Mutating a helical minibinder against a bacterial SRPBCC family protein

The starting design is a 77-residue binder with four helices: DSFILRVLVYAIAGGPEIVAAVAAFVIRNMSPEERAETRRKLEKMLREAEESGKDDEDTRGLIAMIKFSLRVLDELQ

Its target is an SRPBCC family protein from bacteria: MKYSVSITIDKPVDEVIALFDNVDNMKKWMEGLESFEHISGTPGEVGAKSRLEFKMGKREIEMIETITAKNLPEEFTGTYEAKGVFNIVKNSFEPLPDNKTKYSTEQEFQFKGFMKIIGLLMPGAFKKQSMKYLRDFKTFAESQ

The predicted pose of the binder on its target:
């Protein structure tokens, strides 16, 4: 499953990137994110692995992030692995007129086993969630 | 609260029983046109899984979940 989403942020690209590239900010805008813990590699660099915990109600999941490419503003790519799900996210930032930024993500999801049913039955849900995260980041960034 | 994020977390965190409950809920809230398209997709995925020749836990779990979902569709016709 592949799709792209984008949003316009009313801030200059350098300011947006500084906010995005600060891991301490992730809990401020990512709904459900309970913890972010560096595991291996050099923090914030290609090859770094981190453990993310997401919780909603009484359910929680662990995701392992691996940074696979970093050439901001053009690209910050991470992979995210949870039970039965593998997600590739390419983040891109483009300066726009009037000190604005276009923030885009290219998304790929791969499912295993019975989890493939979720991808088939809910084709719009992942895109809707990705757009919600973009809106939440926009709101956070513009409030700083 | 994001309902969609809750469903995604529950599906990832839950075992086959939780995913089956989510699947049944989603199918029961589909239009007749959506159910017809979903049936075509499920039948295609079932053929591909059975023709793969794989007999691992992932493939068996997928086939069981597809058959469950097709049964839910049959009960609604």

The binder's first helix lies between target strand residues (Met56, Arg59, Ile61, Val85) and a helical stretch of the target that includes Ile118, Met122 and Phe126. Its other helices cover the largely nonpolar target surface from Gly113 to Leu121. None of these binders has been made or assayed, and all structures and binding effects are computed. Each mutant is built on the running best, initially the starting design, and compared with it. Mutated residues always belong to the binder.

1. Gly14, in the first helix, only grazes target Arg59, so what does mutating it to Met do? Predicted binding is greatly reduced. Met14 packs against Arg59, but binder Val9 loses that contact and Arg6 leaves target Met56. The added bulk may unseat the helix.

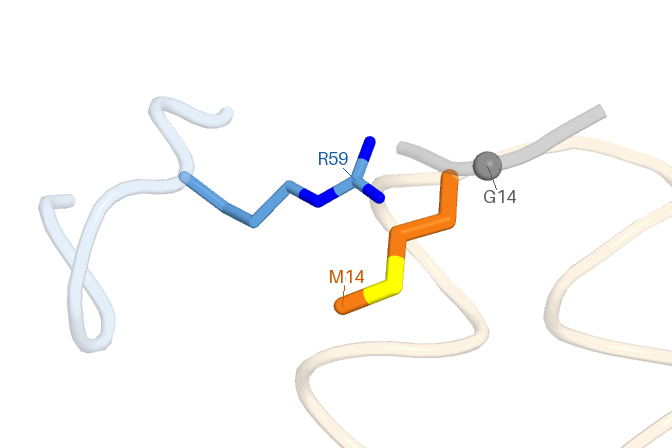
Gly14 to Met near target Arg59, with the old side chain gray, the new one orange and target residues blue. Dashes in these pictures mark polar contacts in a single prediction; a bond that most other predictions lack is treated as absent in the text.

2. Leu5 touches target Glu31, Met56 and Gln129, while Tyr10 rests on target Arg59 and Ile18 brushes it. What follows from Leu5 to Tyr, Tyr10 to Asp and Ile18 to Glu? Predicted binding is essentially unchanged. Tyr5 hydrogen-bonds to the Glu31 backbone, and both acids form salt bridges with Arg59. Such pairs may barely repay the cost of shedding water.

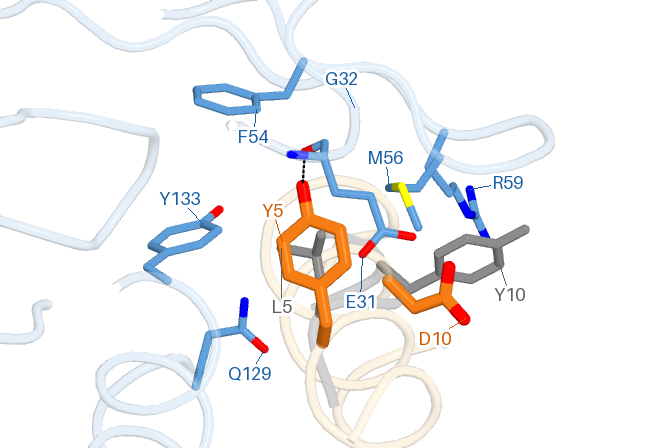
Leu5 to Tyr and Tyr10 to Asp, with target Glu31, Met56, Arg59 and Gln129.

3. Ile12 packs against target Ile61 and Val85. How does Ile12 to Met fare alongside Leu5 to Trp and Ile18 to Glu? The mutant ranks about level with the running best. Trp5 keeps target Met56 and Gln129, Met12 keeps only Ile61, and Glu18 hardly reaches Arg59. Both nonpolar replacements seem tolerated, at least together.

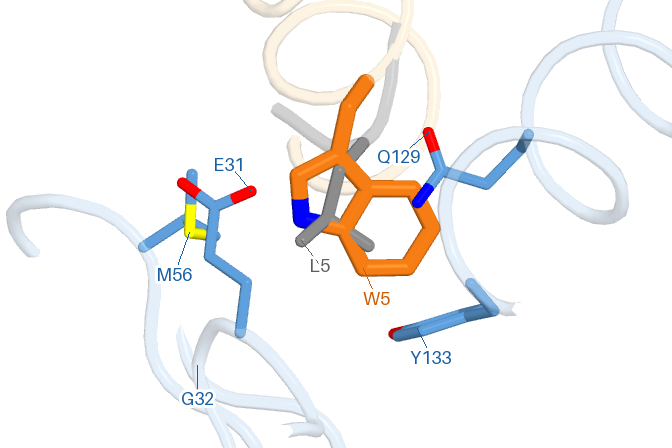
Leu5 to Trp, with target Glu31, Met56 and Gln129.

4. Arg6 contacts target Met56, Leu8 contacts target Phe126, and Leu62 covers target Gly113, Lys116 and Ile117. What about Arg6 to Glu, Leu8 to Asn and Leu62 to Arg? The combination is predicted to impair binding severely. The binder shifts, Glu6 leaves Met56, Asn8 hydrogen-bonds to target Tyr133, and Arg62 loses Ile117. Replacing two leucines with polar residues probably sacrifices hydrophobic packing.

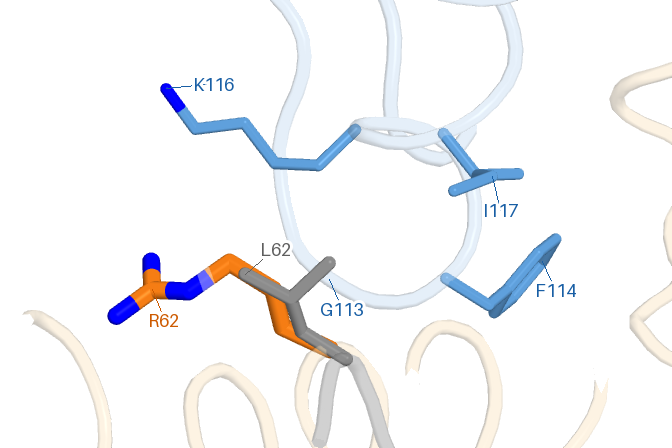
Leu62 to Arg, with target Gly113, Phe114, Lys116 and Ile117.

5. Val22 meets target Ile118, Thr38 skims target Leu120 and Leu121, and Lys41 lies on Leu120. What comes of Val22 to Ile, Thr38 to Ser and Lys41 to Arg? This mutant ranks higher and becomes the running best, carrying all three mutations forward. Arg41 reaches target Pro123 as well as Leu120, while Ile22 and Ser38 touch the target only lightly. Binder Ile4 also gains target Met122, Phe126 and Gln129. Better seating may explain the gain, but no single mutation can be credited.

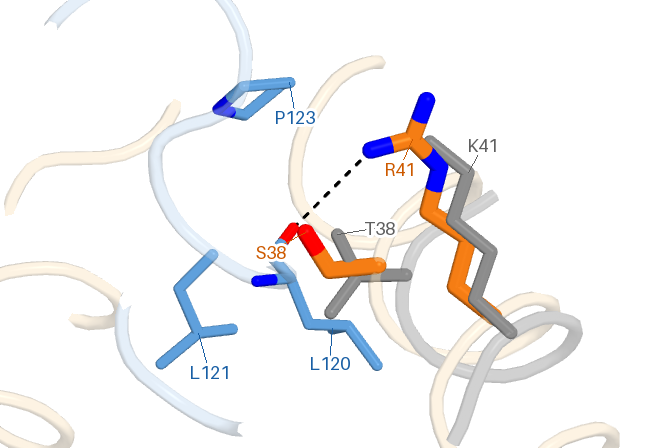
Lys41 to Arg and Thr38 to Ser, with target Leu120, Leu121 and Pro123.

6. Ile12 now sits against target Ile61, Ala82 and Val85. How does Tyr do in its place? It ranks far worse. Tyr12 touches the same residues, but binder Ile4 loses its recently gained contacts. A rigid ring with a hydroxyl may fit this nonpolar patch poorly and displace the helix.

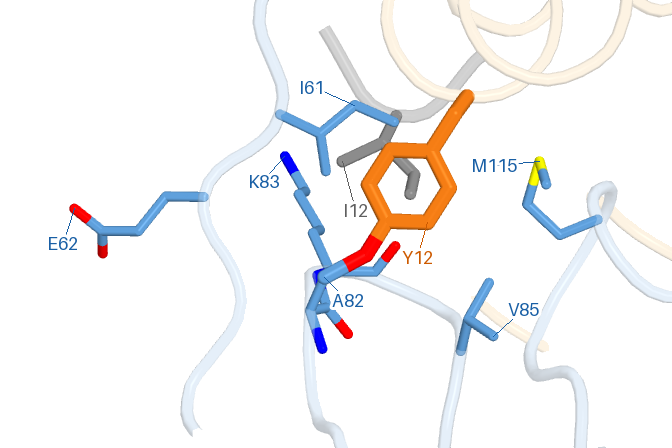
Ile12 to Tyr, with target Ile61, Ala82 and Val85.

7. Gly61, in the fourth helix, is just within reach of target Phe114. What is the effect of Gly61 to Ile? It is expected to reduce affinity. The new side chain packs on Phe114, while binder Asp58 loses target Gly113. Filling the gap may nudge this helix away, though the contacts give no clear explanation.

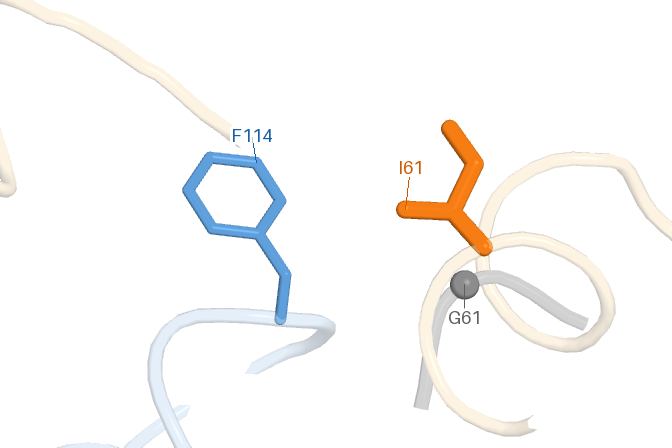
Gly61 to Ile, beside target Phe114.

8. Ser2 hydrogen-bonds to target Glu31 and Gln129, Ile4 contacts target Met122, Ala125, Phe126 and Gln129, and Pro16 meets target Phe114. What happens with Ser2 to Pro, Ile4 to Trp and Pro16 to Met? Predicted binding drops sharply. Pro2 loses the hydrogen bonds, Trp4 loses Met122 and Phe126, and Met16 stays on Phe114. Proline has neither a hydroxyl nor a backbone NH to donate, and Trp may be too large to settle where Ile did.

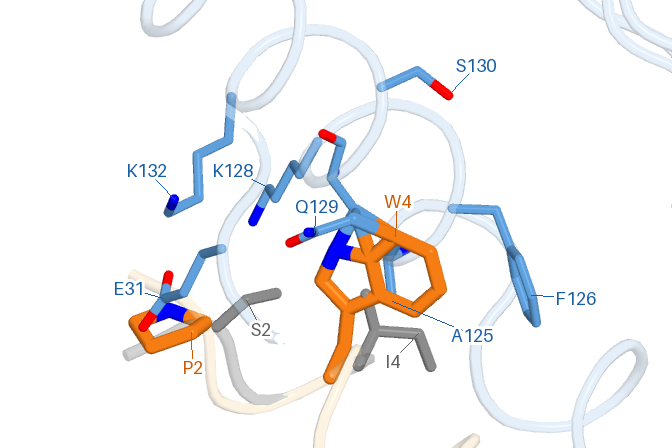
Ile4 to Trp and Ser2 to Pro, with target Glu31, Ala125, Phe126 and Gln129.

9. With Ile12 on target Ile61, Ala82 and Val85, what does Ile12 to Lys bring? The mutant ranks much lower. Lys12 abandons the patch and only grazes target Glu60, probably because burying its charge would be costly.

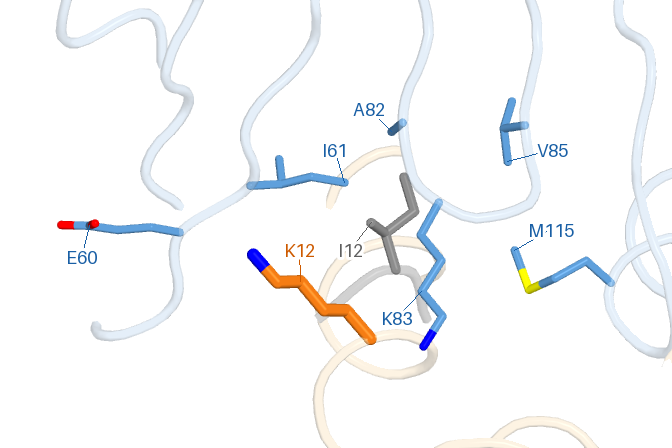
Ile12 to Lys, with target Glu60, Ile61, Ala82 and Val85.

10. Ile4 lies against target Met122, Ala125, Phe126 and Gln129. How does its isomer, Leu, compare? Ile4 to Leu is predicted to improve binding and joins the running best. Leu4 keeps all but Met122, which binder Phe3 picks up, and binder Leu5 regains a backbone hydrogen bond to Gln129. Some packing is lost elsewhere, but leucine's shape and greater helix preference may seat this end better.

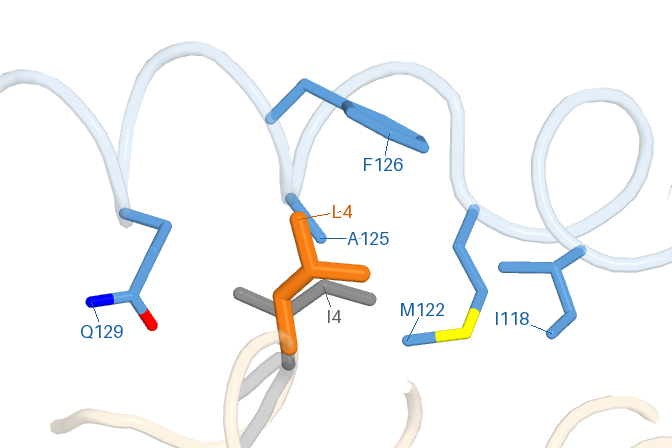
Ile4 to Leu, with target Met122, Ala125, Phe126 and Gln129.

11. Val9 contacts target Met56, Arg59 and Ile61, Gly14 grazes Arg59, and Met45 contacts target Leu120. Where do Val9 to Thr, Gly14 to Ser and Met45 to Ile leave the design? It ranks lower. Each keeps its partners, although binder Leu5 loses its hydrogen bond to target Gln129. Threonine's hydroxyl may suit nonpolar neighbours poorly, but the mutations cannot be separated.

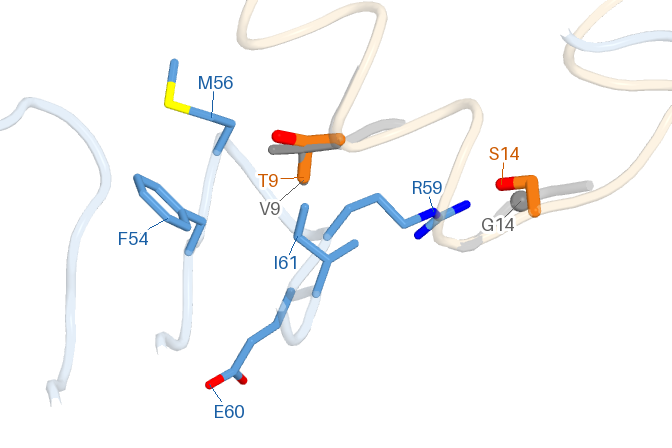
Val9 to Thr and Gly14 to Ser, with target Met56, Arg59 and Ile61.

12. Val26, in the second helix, packs on target Met122. What does Val26 to Ile change? Predicted binding stays about the same, and Val26 is retained. Ile26 has the same partner, so the extra carbon appears to fit without adding much.

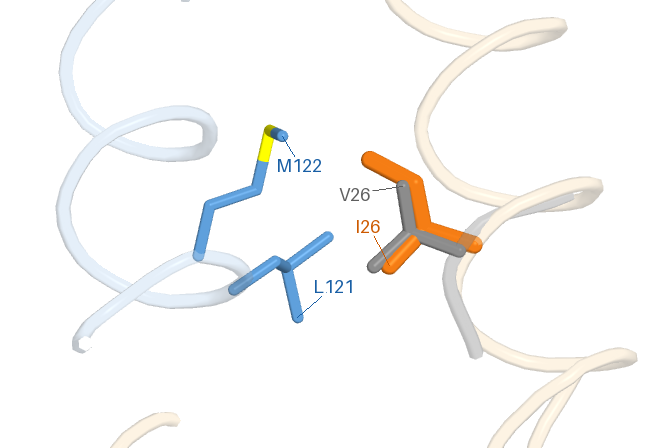
Val26 to Ile, with target Leu121 and Met122.

13. Leu4 touches target Ala125, Phe126 and Gln129, Ile27 touches target Leu121, and Asp58 touches target Gly113. What results from Leu4 to Tyr, Ile27 to Trp and Asp58 to Gln? Together they are expected to reduce affinity greatly. Tyr4 trades Phe126 and Gln129 for target Met122 and Lys128, Trp27 stays on Leu121, and Gln58 makes only glancing contact. Like Trp earlier, Tyr may be too bulky at position 4, though neither is tried alone.

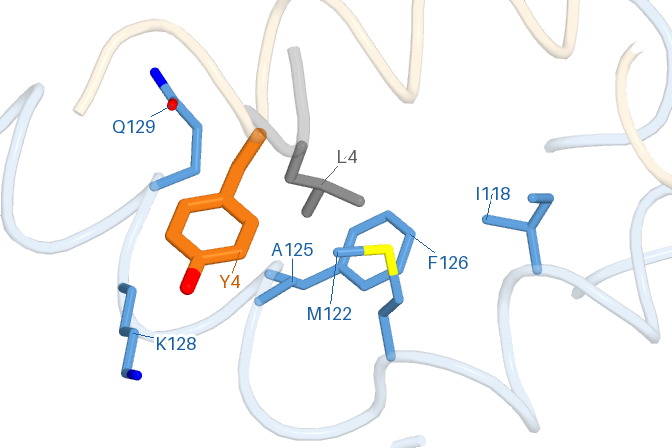
Leu4 to Tyr, with target Met122, Ala125, Phe126, Lys128 and Gln129.

14. Leu5 packs on target Glu31 and Met56, Ile12 on target Ile61, Ala82 and Val85, and Met65 on target Phe114 and Ile117. How do Leu5 to Phe, Ile12 to Val and Met65 to Phe fare? The mutant falls far down the ranking. Phe5 loses Glu31, Val12 reaches only Ile61, and Phe65 keeps its partners. The cause is unclear, since earlier mutants tolerate rings at position 5 and a similar loss of contacts with Met12.

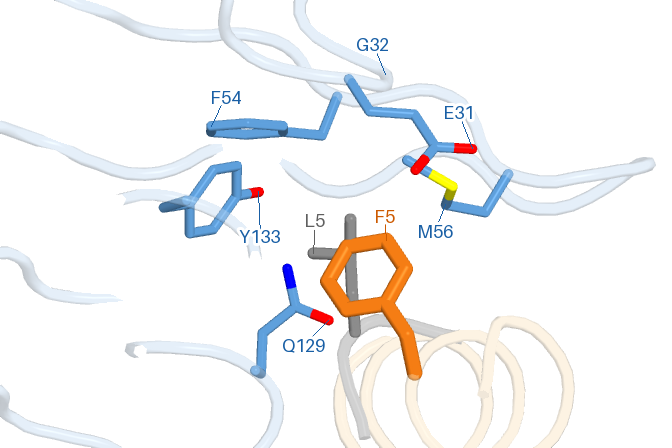
Leu5 to Phe, with target Glu31, Met56 and Gln129.

15. Val9 sits among target Met56, Arg59 and Ile61, so what does Val9 to Phe do? Predicted binding is strongly reduced. Phe9 adds target Phe54 and Lys55, but binder Leu8 loses target Phe111 and Ile118, and Leu5 loses its hydrogen bond. The ring probably levers the helix out of position.

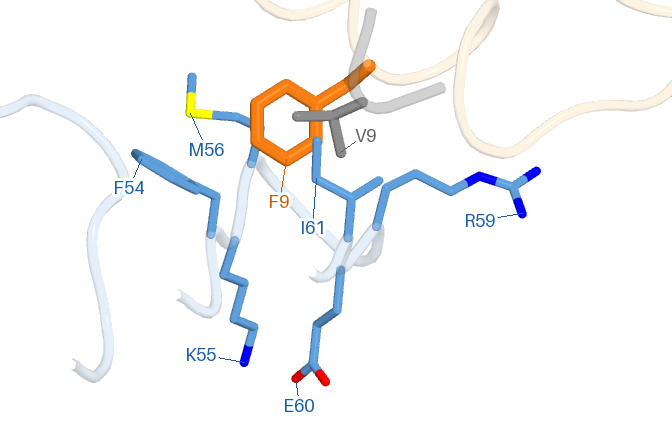
Val9 to Phe, with target Phe54, Lys55, Met56, Arg59 and Ile61.

16. Leu4 contacts target Ala125, Phe126 and Gln129, Leu5 contacts target Glu31 and Met56, and Arg41 contacts target Leu120. What about Leu4 to Trp, Leu5 to Pro and Arg41 back to Lys? This mutant ranks worse. Trp4 moves to a site including target Met63, Tyr80 and Phe109 and hydrogen-bonds to target Asn87. Pro5 takes over Leu4's former partners, and Lys41 stays on Leu120. Proline may distort the start of the helix at a cost the new packing does not offset.

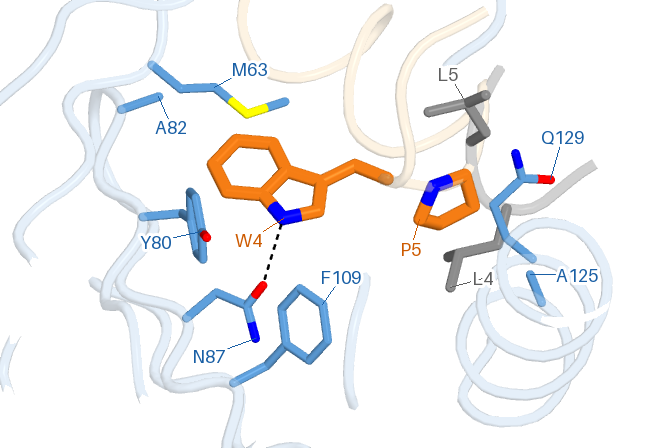
Leu4 to Trp and Leu5 to Pro, with the old binder overlaid on the new pose near target Tyr80, Asn87, Phe109 and Gln129.

17. Arg6 rests on target Met56, Ala13 rests on target Arg59, and Ser38 skims target Leu120 and Leu121. What follows from Arg6 to Trp, Ala13 to Leu and Ser38 to Val? They are predicted to impair binding badly. Trp6 adds target Gly57, Leu13 adds target Ile61, and Val38 packs on Leu121. However, binder Leu8 loses target Ile118 and Ile12 loses target Ala82, suggesting that the added bulk crowds the first helix.

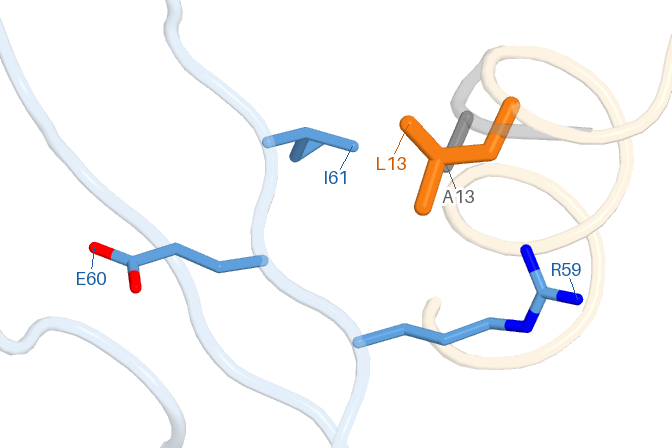
Ala13 to Leu, with target Arg59, Glu60 and Ile61.

The overall best is mutant 10, which carries Ile4 to Leu, Val22 to Ile, Thr38 to Ser and Lys41 to Arg. It ranks far above the start and has a confidently predicted interface: DSFLLRVLVYAIAGGPEIVAAIAAFVIRNMSPEERAESRRRLEKMLREAEESGKDDEDTRGLIAMIKFSLRVLDELQ

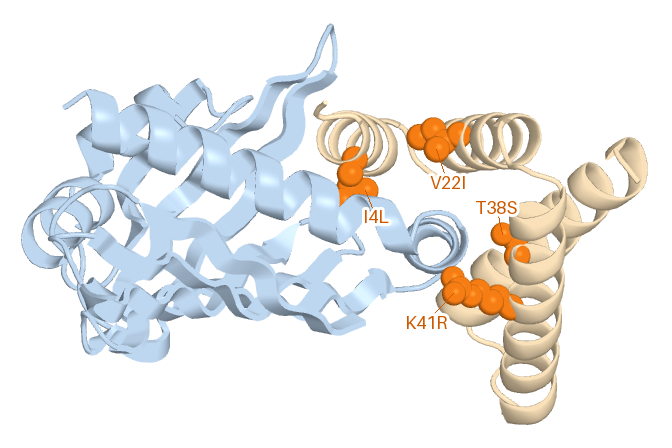
The final complex, with the target pale blue, the binder pale orange and side chains that differ from the start as orange spheres.

The predictions favor a first helix with closely fitting aliphatic side chains: Leu4 against target Ala125 and Phe126, Leu8 against target Phe111 and Ile118, Val9 against target Met56 and Ile61, and Ile12 against target Ile61, Ala82 and Val85. Ser2 and the Leu5 backbone supply hydrogen bonds to target Glu31 and Gln129, respectively. On the other helices, Val or Ile at position 26 suits target Met122, Arg41, Leu42 and Met45 cover target Leu120, and Met65 covers target Phe114 and Ile117.

The predictions argue against Phe at position 9, Tyr or Lys at 12, and bulky replacements for Gly14 or Gly61. Evidence against rings at 4, proline at 2 or 5, and polar residues at 8 or 62 is weaker because it comes from combined mutations. A mutant with added salt bridges to target Arg59 shows no predicted gain, and extra contacts from a larger side chain often come with the loss of packing elsewhere.